# Substitutions in a minibinder against a HupH domain protein

The target was the HupH hydrogenase expression protein C-terminal domain-containing protein from Thiotrichales.

Target sequence: MSLNAIPVHTETVATGNLRPVMHEIRQALSDLIVHGTHGMIDLHSLPFSPQEYAALDEFLGEGEIDLTLNVLGKTRLRESGYAGIWRIEHFDGNDKRIGYFIEIGHVPEILRSQCDDIKEGLAAMTTILAMEEDNNEDANT

Starting binder sequence: MLEEVKREFKTLEGKSLYEVIVHPIKLFKKLKRRLKYKGIDDKEGLKKAEEMMKKYLEEKIKNQ

In silico complex, binder last:
Amino acid sequence: MSLNAIPVHTETVATGNLRPVMHEIRQALSDLIVHGTHGMIDLHSLPFSPQEYAALDEFLGEGEIDLTLNVLGKTRLRESGYAGIWRIEHFDGNDKRIGYFIEIGHVPEILRSQCDDIKEGLAAMTTILAMEEDNNEDANT
Amino acid sequence: MLEEVKREFKTLEGKSLYEVIVHPIKLFKKLKRRLKYKGIDDKEGLKKAEEMMKKYLEEKIKNQ
């Protein structure tokens, strides 16, 4: 073992979690196909060195979708080079990453419109259109 | 609005970090849309709700 494998701070030595995480991602992708199961891996809960984060990012690669949500801080969603595997990063107001998740699914759940929200939107749109018809009736009268 | 925020944050006790982060985002978007649908301009209420949610999130992260 050379000193070049031990970076500046103690958590930069490989934690042994990179390969297990890669295999967990592969299994979650298989489970998505076989069982329709949505997967979630919380990287922030693991001891994971900066070098291991970089290696995982290189392994996953980049897809075509890169989104930023500015709601209660910044949330960045990046599609990996593998369909169904998404990187979700949450940041606080000081740009500190407070969450990093690998989500395995057809689409990240945060992007899915909630059924009750859709119903509220339908009701609101229906009300607006009814008001426009009343105004048109008044104009024709 | 602020009472709904307090109630919803109570439901996060014992939840995963993902849920603690994501649920407030979804809730804030819902609250903002409701005001828009009703034609209500309550920028101060939204700002207070946002500040409350950010404080709660910071507390939950510190206590992890």
């Amino acid at each position: 073992m050379s000193l070049n494998a031990i970076p500046v701070h103690t958590e930069t030595v490989a934690t042994g979690n990179l390969r297990p995480v890669m295999h967990e991602i592969r299994q979650a992708l298989s489970d998505l196909i076989v069982h329709g199961t949505h997967g979630m891996i919380d990287l922030h809960s693991l001891p994971f060195s900066p070098q291991e984060y970089a290696a995982l990012d290189e392994f996953l690669g980049e897809g075509e979708i890169d989104l930023t949500l500015n709601v209660l801080g910044k949330t960045r969603l990046r599609e990996s080079g593998y369909a169904g595997i998404w990187r979700i990063e949450h940041f606080d107001g000081n740009d500190k990453r407070i969450g990093y998740f690998i989500e395995i699914g057809h689409v990240p759940e945060i992007l899915r419109s909630q059924c009750d929200d859709i119903k509220e939107g339908l009701a609101a749109m229906t009300t607006i259109l009814a008001m426009e018809e009343d105004n048109n009736e008044d104009a024709n009268t | 609005m602020l009472e709904e925020v307090k109630r919803e944050f109570k439901t996060l006790e014992g939840k995963s970090l993902y849920e603690v982060i994501v649920h407030p985002i979804k809730l804030f978007k819902k609250l903002k849309r409701r005001l828009k649908y009703k034609g209500i301009d309550d920028k101060e209420g939204l700002k207070k709700a946002e500040e409350m949610m950010k404080k709660y999130l910071e507390e939950k992260i510190k206590n992890q």

All structures and outcomes described here were computationally predicted rather than measured.

## 1. Mutant I25L/R33K

Within the starting binder, the I25L/R33K change greatly decreased predicted affinity. Binder Ile25 had rested against target Val71 and Ile110, whereas Arg33 had no stable partner. The mutant could not be placed reliably on the target. Altered side-chain branching at position 25 seemed the likelier cause, although neither substitution was tested alone.

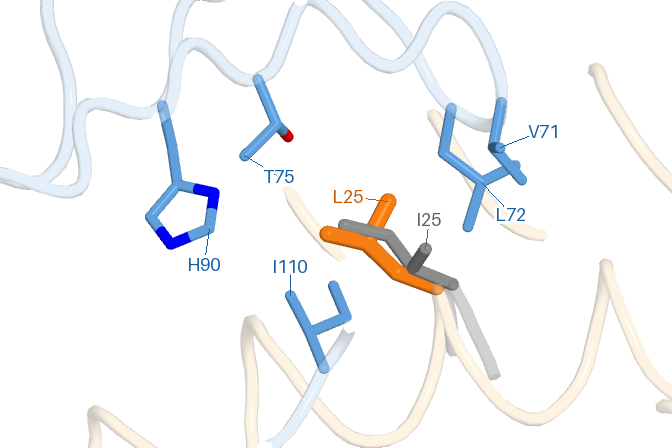
I25L near target Val71, Leu72 and Ile110, with the old side chain in gray, the new one in orange and target residues in blue. Throughout, dashed lines are the polar contacts of just the one model drawn; only those that persist from model to model count as bonds in the text.

## 2. Mutant I25W/Y37R

Once I25W/Y37R was introduced, the design was predicted to bind far more weakly. No dependable complex emerged. Tryptophan may have crowded target Val71 and Ile110, while arginine replaced a ring that had lain against the target helix at Glu120, Gly121 and Ala124. Their effects could not be separated.

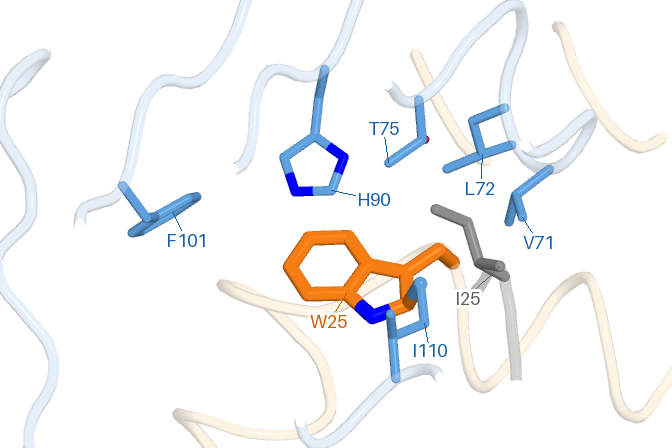
I25W near target Val71, His90, Phe101 and Ile110.

## 3. Mutant K54Q

Taken on its own, K54Q appeared binding-neutral in the prediction and was not retained. Lys54, in the binder's third helix, had leaned on target Leu72, which glutamine only grazed. Binder Arg34 also lost its packing against target Glu120, suggesting that neither packing contact was critical.

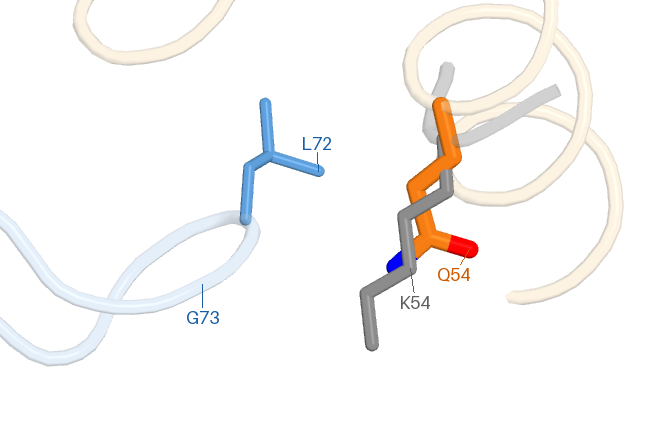
K54Q beside target Leu72 and Gly73.

## 4. Mutant I25F

According to the model, I25F probably left the binder holding the target less tightly. Phenylalanine kept the contacts with target Val71 and Ile110 and reached Leu69. Binder Tyr18 also met target Glu109, while binder Lys26 gained a salt bridge to that residue and a hydrogen bond to the backbone of target Arg112. These gains did not explain the decline, though the ring may have fitted less comfortably than isoleucine.

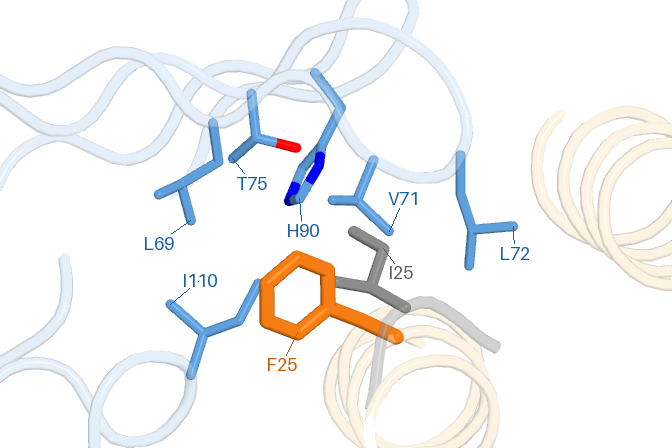
I25F among target Leu69, Val71 and Ile110.

## 5. Mutant I25N

The predicted result of I25N was much poorer binding. No credible bound arrangement was obtained. Asparagine is close to isoleucine in size but polar, and target Val71 and Ile110 offer its amide no side-chain hydrogen bonds. Together with I25F, this suggested that the site needed both nonpolar character and a particular shape.

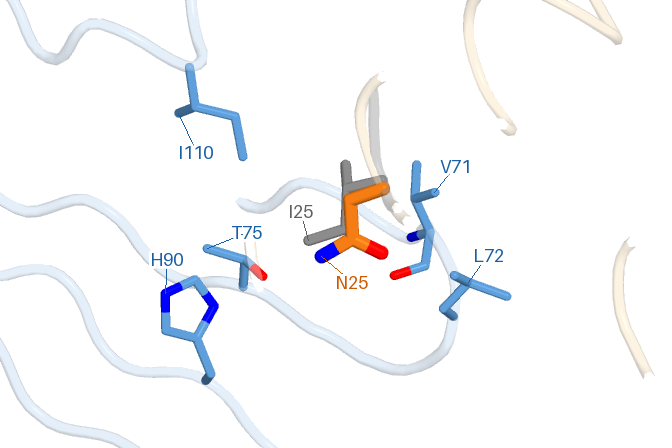
I25N near target Val71, Thr75 and Ile110.

## 6. Mutant Y18K

For Y18K, computed binding worsened sharply. Binder Tyr18 had nestled against target Met40 and Phe101, and the mutant's position on the target was uncertain. A flexible, charged lysine presumably could not replace a broad ring on this nonpolar surface. The starting binder remained the best design so far.

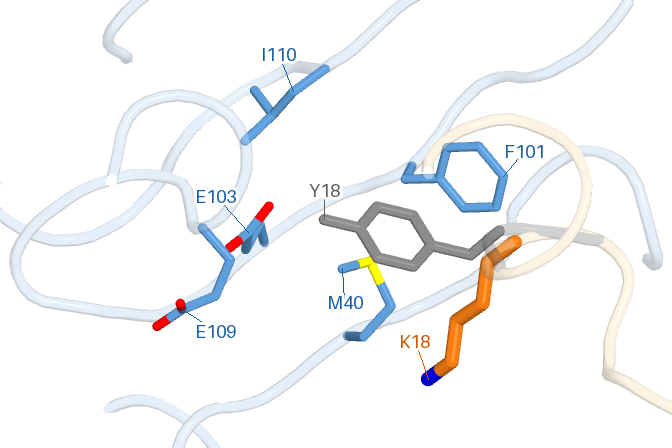
Y18K, laid onto the earlier design's pose, near target Met40, Phe101 and Glu103.

## 7. Mutant L57I

The L57I change increased the binder's predicted affinity for the target. Leu57, in the binder's third helix, had made no persistent contact, but isoleucine reached Leu72 in a target loop. Moving the branch point apparently helped cover this hydrophobic side chain. Elsewhere, binder Lys26 gained packing and a salt bridge with target Glu109, while binder Arg34 lost its packing against target Glu120. This mutant became the best design so far.

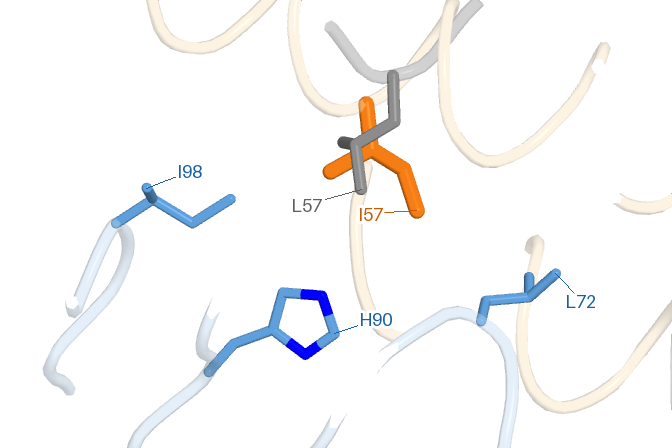
L57I near target Leu72, His90 and Ile98.

## 8. Mutant L17S/I25Q

With L17S/I25Q added, the L57I design became a far weaker binder in the prediction. Binder Leu17 had contacted target Phe101, and Ile25 had touched target Val71, Leu72 and Ile110. Making both positions polar left no trustworthy model of the complex, plausibly through lost hydrophobic packing, although the share of each substitution was unknown.

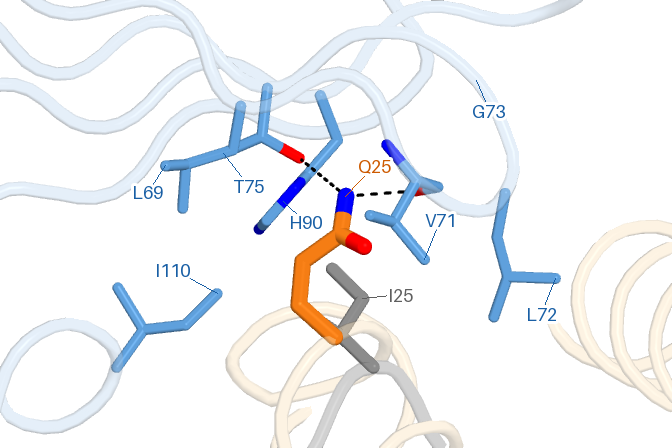
I25Q near target Val71, Leu72 and Ile110.

## 9. Mutant Y37R/M53R

Taken as a pair, Y37R/M53R appeared to disfavor binding in the model. Binder Arg37 kept target Ala124 but lost the tyrosine's contacts with Glu120 and Gly121. Binder Arg53 still touched target Leu72 and added a hydrogen bond to its backbone. Although binder Lys30 gained contact with target Glu120, binder Leu17 and Ile25 separated from target Phe101 and Leu72, respectively, and Tyr18 lost its hydrogen bond to target Glu103. Either arginine could have unsettled the wider interface.

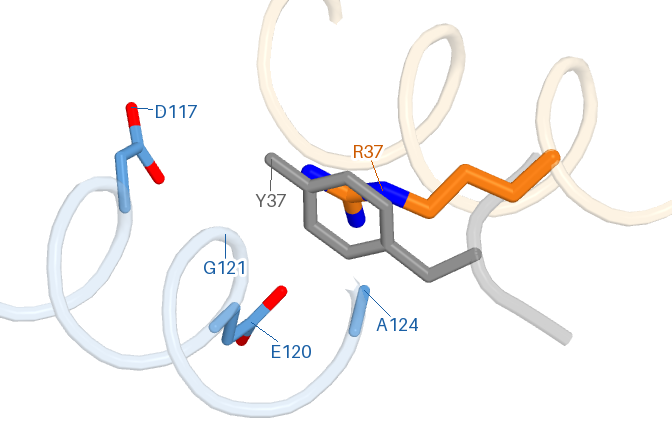
Y37R beside target Glu120, Gly121 and Ala124.

## 10. Mutant K26M

K26M was predicted to leave the binder attached about as tightly, and was not carried forward. Binder Lys26 had formed a salt bridge and a backbone hydrogen bond with target Glu109. Methionine gave up both, stayed against target Ile110 and reached Gln114. The new packing may have offset the lost polar bonds.

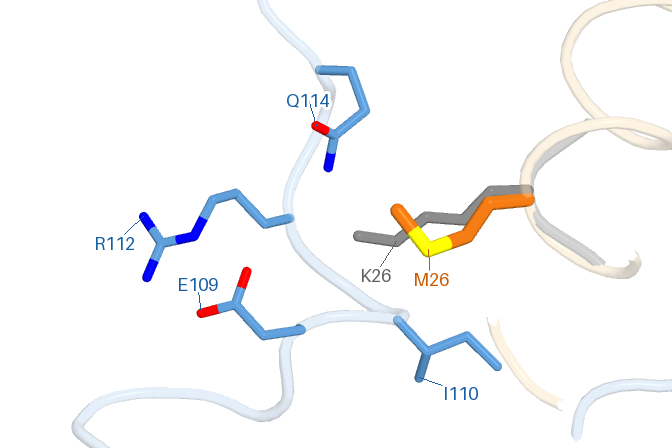
K26M near target Glu109, Ile110 and Gln114.

## 11. Mutant K26H/K30R

The net result of K26H/K30R was essentially unchanged predicted binding. Binder His26 retained target Ile110 and exchanged the bonds to Glu109 for a hydrogen bond to target Gln114. Binder Arg30 and Arg33 both gained salt bridges to target Asp117. Such charge pairs compete with water, which may explain the lack of benefit. The L57I mutant remained the best design so far.

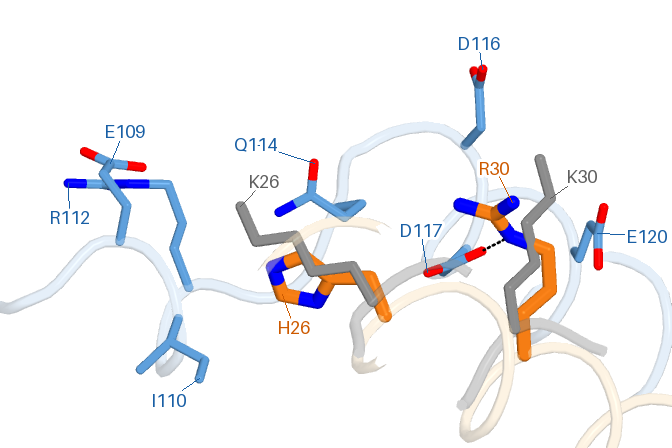
K26H/K30R near target Glu109, Gln114 and Asp117.

## 12. Mutant L17Y/K26H

In the case of L17Y/K26H, modelled binding worsened greatly. The binder found no well-defined placement. Because histidine at position 26 had been tolerated alongside K30R, suspicion fell on the larger, more polar tyrosine, which may not have fitted where binder Leu17 met target Phe101. L17Y was not, however, tested alone.

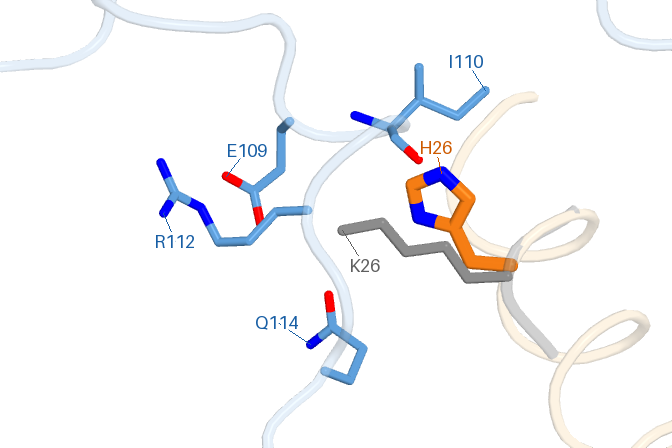
K26H, laid onto the earlier design's pose, near target Glu109, Ile110 and Gln114.

## 13. Mutant F28A

Within the binder, F28A increased computed affinity. Binder Phe28 had contacted target Val71 and Leu72, whereas alanine touched only Leu72, and binder Lys26 lost its packing against target Glu109. These losses did not explain the gain, although removing a bulky ring may have given the target loop room to settle. The best design so far now carried F28A/L57I.

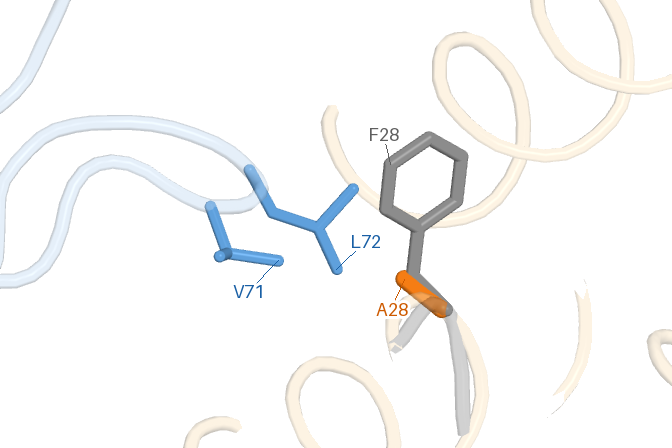
F28A beside target Val71 and Leu72.

## 14. Mutant S16D/Y37K

Once S16D/Y37K was introduced, binding was expected to be far weaker. Binder loop residue 16 only brushed target Met40, as either serine or aspartate. Binder Lys37 lost the tyrosine's packing along the target helix and scarcely reached Ala124. Binder Lys30 switched its salt bridge from target Asp116 to Glu120, and Lys26 lost its bridge to target Glu109. Removal of the ring was the likelier cause, but the aspartate could not be excluded.

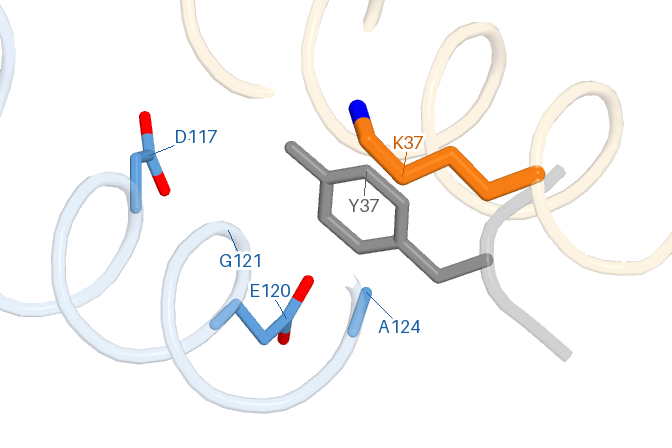
Y37K beside target Glu120, Gly121 and Ala124.

## 15. Mutant P24L/K29I

Taken together, P24L/K29I appeared to favor binding in the prediction, and both substitutions were carried forward. Binder Leu24, like the proline, only skimmed target Leu72, while Ile29 kept the lysine's contact with target Val71. Leucine may have steadied the binder's helix, and isoleucine may have better matched the nonpolar valine, but neither effect was isolated. Binder Tyr18 also reached target Ile88 and Lys26 hydrogen-bonded to the backbone of target Arg112, while binder Ile57 left target Leu72.

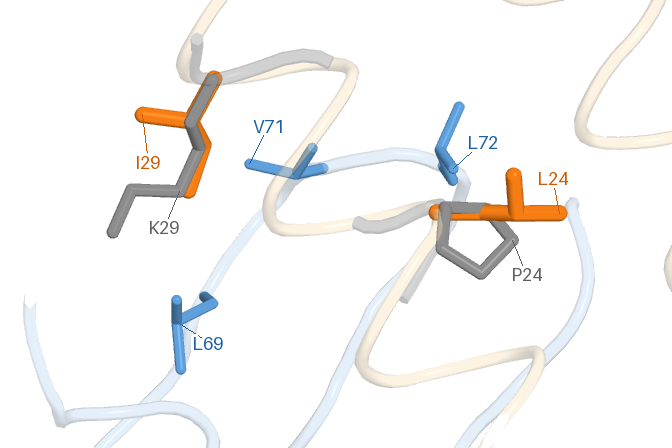
P24L/K29I near target Leu69, Val71 and Leu72.

## 16. Mutant M53V

By the prediction, M53V probably left the binder less tightly bound than the best design so far. Valine still touched target Leu72, but binder Ile25 no longer did. The shorter, branched side chain, which is also less suited to helices, may have disturbed packing around the target loop.

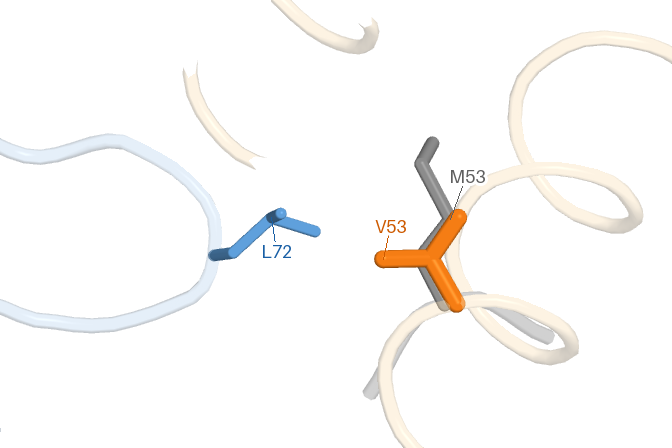
M53V beside target Leu72.

## The final design and the target's preferences

The best design overall was mutant 15, which carried P24L/F28A/K29I/L57I and was predicted to bind far better than the starting binder.

Final sequence: MLEEVKREFKTLEGKSLYEVIVHLIKLAIKLKRRLKYKGIDDKEGLKKAEEMMKKYIEEKIKNQ

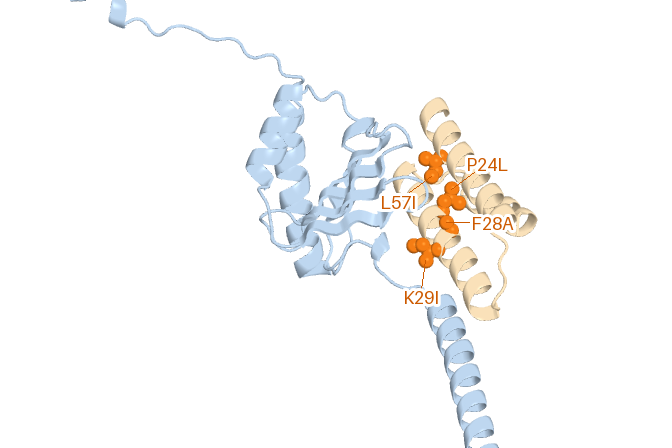
The final complex, with the target in pale blue, the binder in pale orange and side chains that differ from the start as orange spheres.

The predictions favored a largely hydrophobic face on the binder's second helix. Leu17, Tyr18 and Ile21 gathered around target Phe101, with Tyr18 also hydrogen-bonding to target Glu103. Binder Val22 and Ile25 covered target Ile110, Ile25 and Ile29 met target Val71, and Tyr37 lay along the target helix. Around target Leu72, the preferred binder residues were a small alanine at 28, methionine at 53 and isoleucine at 57, although the last lost its direct contact. Leu24 and Ile29 were favored as a pair.

Binder Lys26, Lys30 and Arg34 matched the target's acidic residues, but positions 26 and 30 tolerated alternatives, and extra salt bridges brought no predicted gain. The predictions argued against polar or aromatic residues at binder position 25, lysine at 18 and valine at 53. Less certainly, because the evidence came from double mutants, they also discouraged replacing Leu17 or exchanging Tyr37 for a flexible, positively charged side chain.